Side-chain substitutions in a minibinder against isochorismatase

The starting design is a 65-residue minibinder that lies against an isochorismatase from Pseudomonadota, using its opening loop and first two helices.

Target sequence: MRTAFIGLDYIIDIMHPQGKLARSASHALERNIIKKVNEVLEIAKLKNWLTIMVKVGFSAHYIEQPKHSPIFGKVHELGALKLGSEGTEFHPDLHVGNSLVLVKPRISAFYGTALDAALRANQIERVILGGVSTSWAVQSTARDAHDRDYQVYIVEEICAAGTQEEHLFSIQLMEKISTIVSVNELKNLL

Starting design: RKYPSWDQLQQMLADFKKAIREGGEKGVPSAELTQFLADQISADTGKGLTPKEQLAKTIAAWKAR

In the binder's loop, Y3 reaches target I12, H16, Q18 and E86. On helix 1, W6 settles among target M15, A28, L29, N32, I34, H91 and D93, while binder L9, Q10 and L13 gather around target L29. Helix 2 runs past target P17, Q18 and S26.

All structures and binding effects here are calculated, and only experiments could confirm them. Each design is compared with the parent sequence, meaning the best one up to that point.

Design 1. What happens with A to D at position 38, in binder helix 2? Prediction: The substitution is expected to destabilize the complex. A38 rests against target Q18, whereas the D38 variant cannot be placed reliably. A carboxylate is costly to shield from water and may suit this close approach less than a methyl group does. The parent sequence stays.

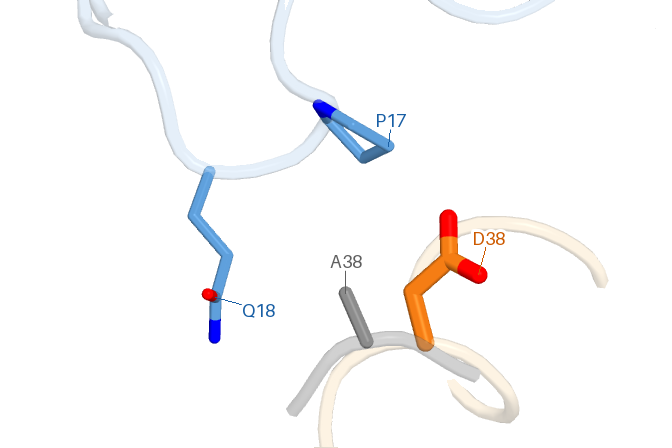
A to D at position 38 beside target P17 and Q18, with the variant laid onto the parent's pose (old side chain gray, new one orange, target residues blue). Each close-up shows one of several predicted models, with close polar atoms joined by dashes; some don't hold up in repeat predictions, and the text doesn't count them.

Design 2. How does T to Y at position 34, also in helix 2, fare? Prediction: It scores below the parent sequence and is dropped. The compact T34 fits against target P17, S26 and L29. With Y34 the binding arrangement becomes uncertain, perhaps because the ring needs more room than this spot offers.

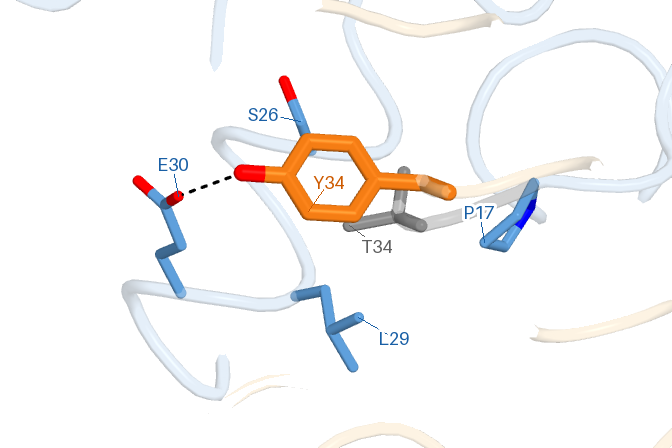
T to Y at position 34, with target P17, S26, L29 and E30.

Design 3. What follows from W to K at position 6, in helix 1? Prediction: Computed binding goes down. W6 covers a broad patch that includes target M15, L29 and I34, and hydrogen bonds to target N32 and, through its backbone, D93. The K6 variant has no dependable placement, suggesting that this parent sequence relies on the ring to hold its position. W6 is kept.

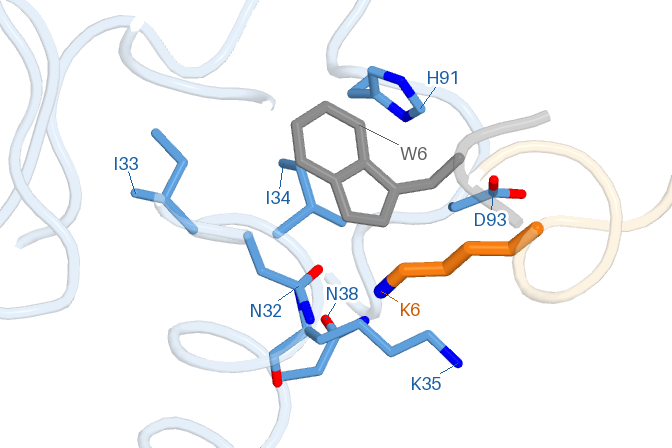
W to K at position 6, laid onto the parent's pose, with target residues including N32, I34, H91 and D93.

Design 4. What is the effect of S to K at position 5, in the opening loop? Prediction: The substitution is expected to be neutral and is not kept. Serine and lysine both only graze target D93, so the opposite charges yield no salt bridge. Binder L9 also loses contact with target H16, at no evident cost.

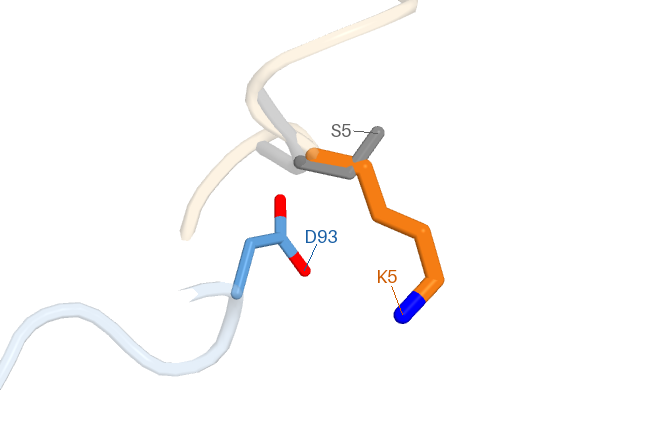
S to K at position 5, with target D93.

Design 5. Where does S to N at position 42, in helix 2, lead? Prediction: It is computed to stabilize the complex greatly. S42 hydrogen bonds to the side chain of target Q18, while N42 bonds to the backbone of target P17 and G19. The longer amide may secure the helix better by holding main-chain atoms, which move less than a glutamine side chain.

Other contacts shift too. Binder S30 and T34 gain hydrogen bonds to target E30, and T34 now leans on E30 and leaves P17. Binder L9 leaves target L29, and binder P4 loses its backbone bond to target H16. The gain may therefore reflect a wider reseating. This design becomes the parent sequence.

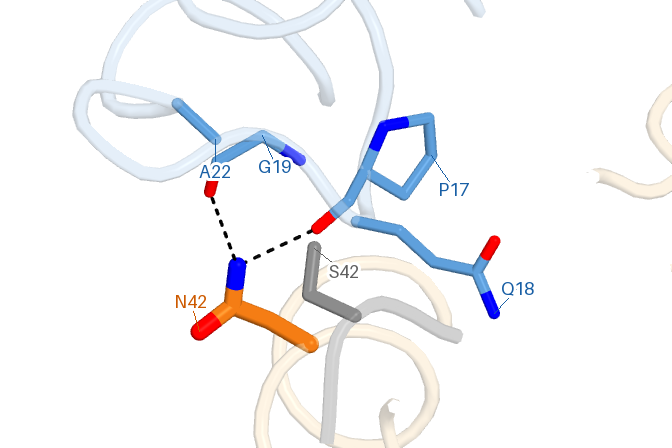
S to N at position 42, with the old binder laid onto the new pose beside target P17, Q18, G19 and A22.

Design 6. What does P to Y at position 4, in the opening loop, do? Prediction: Computed binding goes up. P4 by now only brushes target H16 and Q18. Y4 hydrogen bonds to both through its backbone and also rests against Q18. Replacing proline frees a backbone NH and loosens the loop's geometry, which may matter as much as the aromatic ring. The parent sequence now carries Y4 and N42.

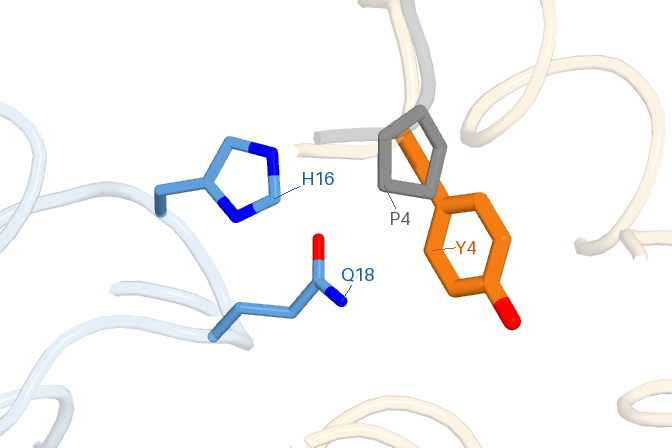
P to Y at position 4, with target H16 and Q18.

Design 7. How does A to G at position 31, in helix 2, compare? Prediction: It scores level with the parent sequence, which stays. Both residues make only glancing contact with target S26 and E30, so the methyl group seems to contribute little.

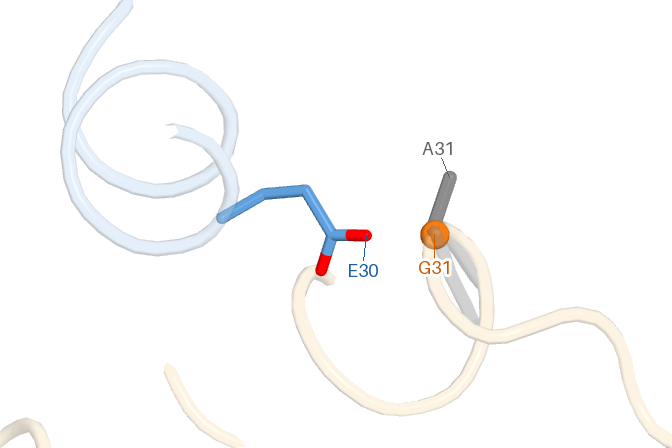
A to G at position 31, with target E30.

Design 8. What comes of Q to D at position 10, in helix 1? Prediction: The substitution is expected to be deleterious. Q10 lies against target L29 and N32 and hydrogen bonds to the L29 backbone, but D10 scarcely reaches either. Aspartate is probably too short to fill the space, and its charge is a poor match for leucine. Q10 remains.

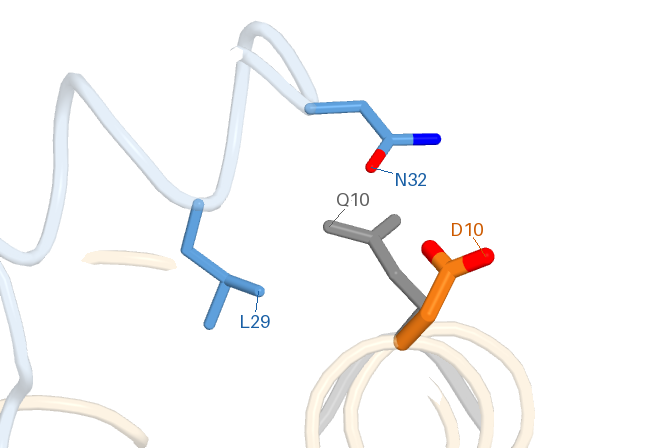
Q to D at position 10, with target L29 and N32.

Design 9. What happens with S to Y at position 5, in the opening loop? Prediction: The design scores far below the parent sequence and is discarded. S5 has only a faint contact with target D93, yet Y5 leaves the complex without a reliable arrangement. That contact cannot explain so large a drop. A rigid ring may crowd a place where the flexible lysine of design 4 could bend away.

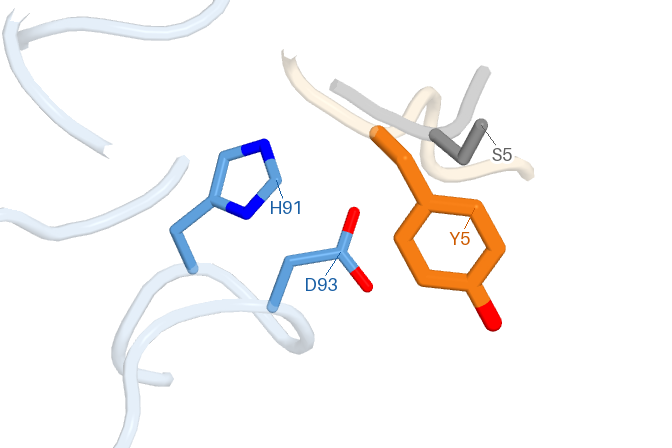
S to Y at position 5, laid onto the parent's pose, with target H91 and D93.

Design 10. What is the result of A to N at position 31, in helix 2? Prediction: Computed binding holds steady, and A31 stays. Like alanine and glycine, asparagine only skims target S26 and E30. Its amide finds no hydrogen bond there, consistent with a position at the edge of the interface.

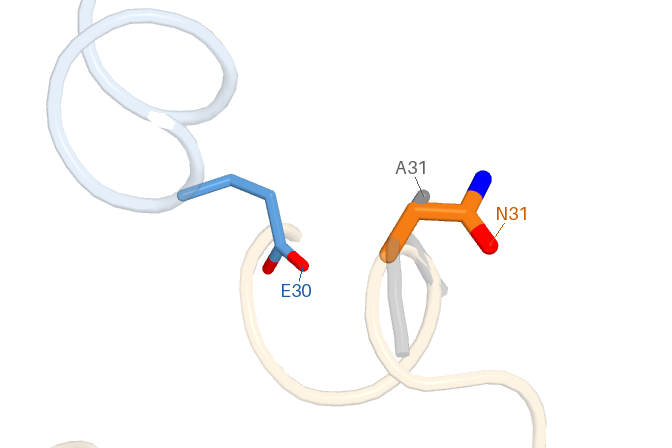
A to N at position 31, with target E30.

Design 11. How does L to R at position 37, in helix 2, play out? Prediction: It is expected to destabilize the complex and is set aside. Neither residue keeps a lasting contact with the target. However, binder Q10 loses its packing against target N32 and binder T34 leaves target L29, while binder L9 regains L29. The effect appears indirect: leucine may support the binder's own fold in a way that charged arginine cannot.

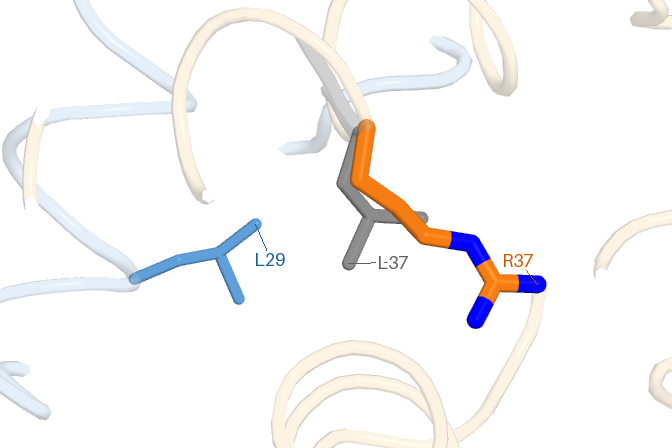
L to R at position 37, with target L29.

Design 12. What follows from Y to M at position 3, in the opening loop? Prediction: The design scores about the same as the parent sequence, so Y3 stays. M3 keeps the contacts with target I12, H16, Q18 and E86 but lacks tyrosine's hydrogen bond to E86. Filling this space seems to matter more than supplying a hydroxyl.

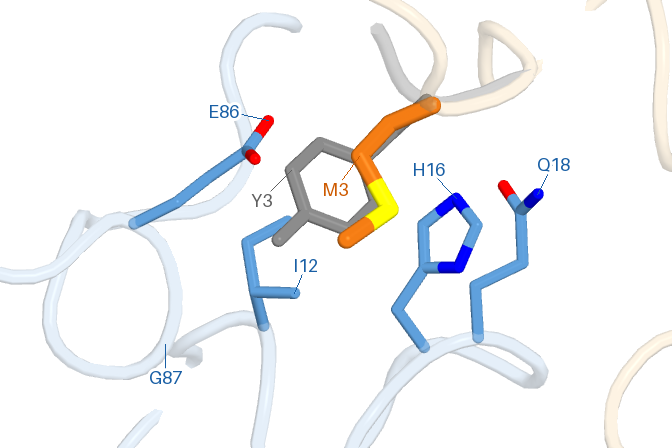
Y to M at position 3, with target I12, H16, Q18, E86 and G87.

Design 13. What does K to E at position 2, near the binder's N-terminus, do? Prediction: It is computed to be neutral and is not adopted. K2 forms a salt bridge with target E86, whereas E2 only brushes target Q18. Binder R1 picks up a backbone hydrogen bond to E86. Either that compensates, or the salt bridge is worth little, as is common for charge pairs exposed to water.

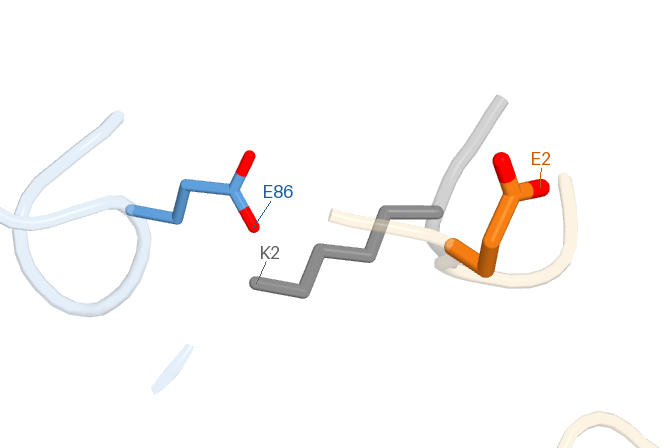
K to E at position 2, with target E86.

Design 14. How does W to K at position 6 fare in the present parent sequence? Prediction: Computed binding is essentially unchanged, unlike in design 3. K6 gives up much of the tryptophan's patch but lies against target I34, K35 and D93 and keeps the backbone bond to D93. Binder Q10 takes over hydrogen bonding to target N32. With Y4 and N42 in place, the binder may depend less on the ring, though neither can be credited alone. W6 is retained.

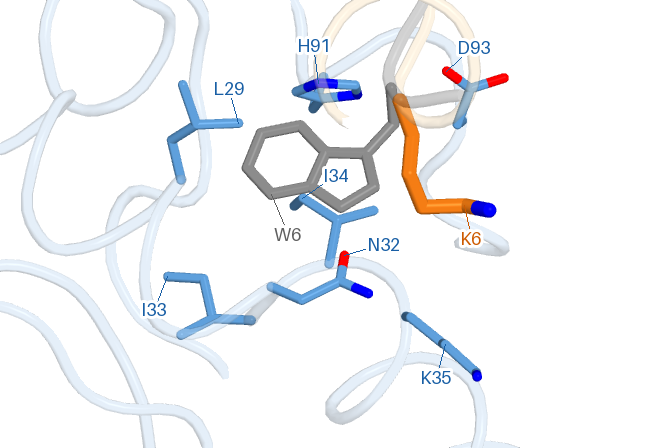
W to K at position 6, with target residues including N32, I34, K35 and D93.

Design 15. What is the effect of K to Q at position 2, in the opening loop? Prediction: It neither stabilizes nor destabilizes the modelled complex appreciably, and K2 stays. Q2 loses the salt bridge with target E86 and only grazes target Q18. No replacement bond appears this time, which suggests that the salt bridge is dispensable.

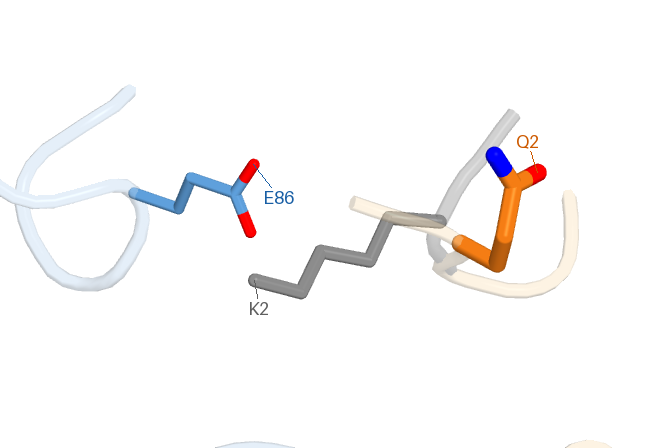
K to Q at position 2, with target E86.

Design 16. What comes of L to F at position 13, in helix 1? Prediction: Computed binding goes down, so L13 is kept. Leucine rests on target L29. F13 keeps that contact and extends to target E30, while binder K17 loses its salt bridge with E30. The larger ring probably intrudes on the polar contacts around this glutamate, outweighing any added packing.

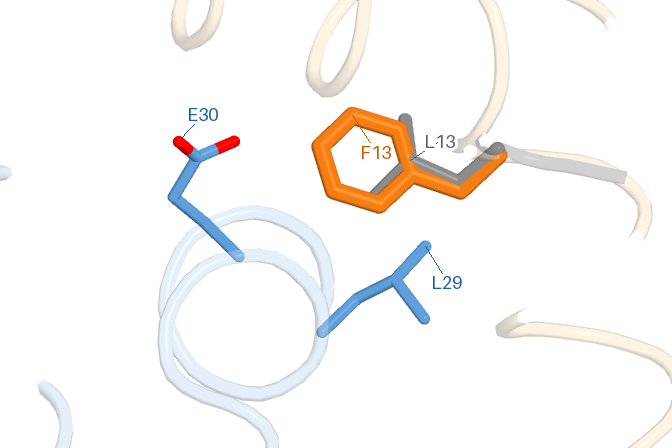
L to F at position 13, with target L29 and E30.

Design 17. How does Q to W at position 35, in helix 2, compare? Prediction: It scores on a par with the parent sequence, which is unchanged. Both residues lie against target S26 and hydrogen bond to it through their backbone. That bond needs no particular side chain, and the ring finds no new partner.

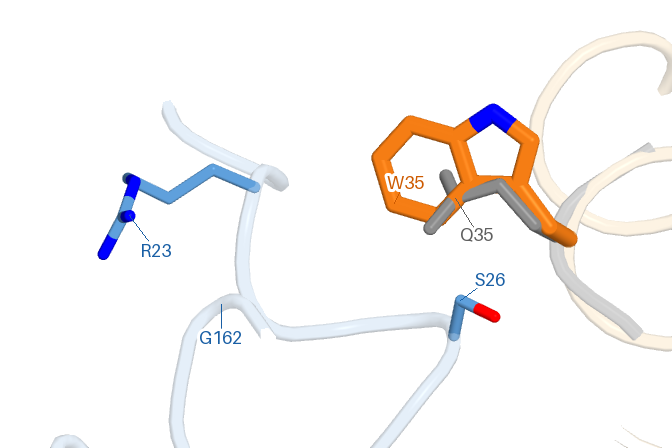
Q to W at position 35, with target R23, S26 and G162.

Design 18. What happens with Q to M at position 10, in helix 1? Prediction: The substitution is expected to be neutral, and Q10 stays. M10 loses the hydrogen bond to the backbone of target L29 but still lies against target L29 and N32. Taken with the aspartate of design 8, this suggests that a long, uncharged side chain matters more than the bond.

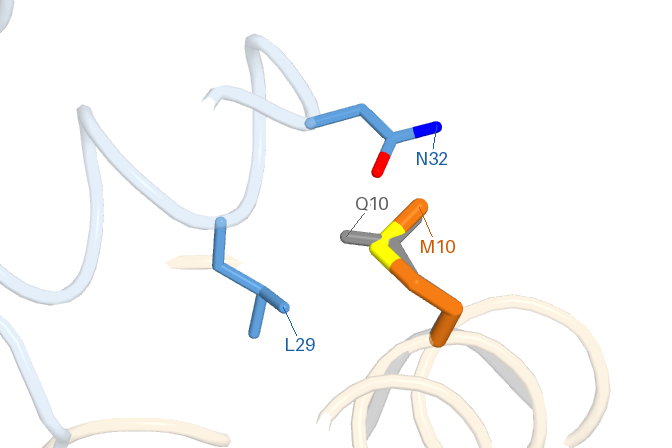
Q to M at position 10, with target L29 and N32.

The best sequence overall is design 6, which combines S to N at position 42 with P to Y at position 4. It scores far above the starting design, and its interface is predicted with confidence.

Final design: RKYYSWDQLQQMLADFKKAIREGGEKGVPSAELTQFLADQINADTGKGLTPKEQLAKTIAAWKAR

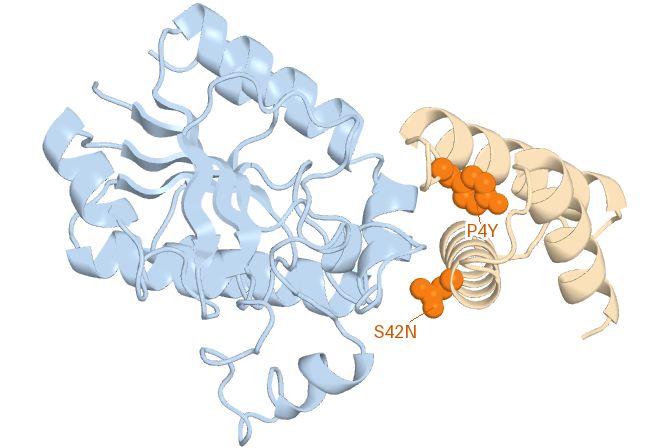
The whole final complex, with the target pale blue, the binder pale orange and the side chains that differ from the start as orange spheres.

The predictions favor a binder that holds the target's H16 to G19 loop from two directions: asparagine at binder position 42 bonds to the backbone of P17 and G19, and tyrosine at position 4 bonds through its own backbone to H16 and Q18. Beside it, position 3 accepts tyrosine or methionine. Around target L29, the preferred binder residues are leucine at 13, a long uncharged side chain at 10 and compact threonine at 34, with binder K17, S30 and T34 offering polar partners to target E30. Tryptophan at 6 covers the patch around target M15 and I34, although lysine serves about as well once Y4 and N42 are present.

Binder positions 2, 31 and 35 tolerate the substitutions tried, without predicted gain. The calculations argue against large rings at 5, 13 and 34, aspartate at 10 and 38, and arginine in place of L37, which seems to support the interface without being part of it.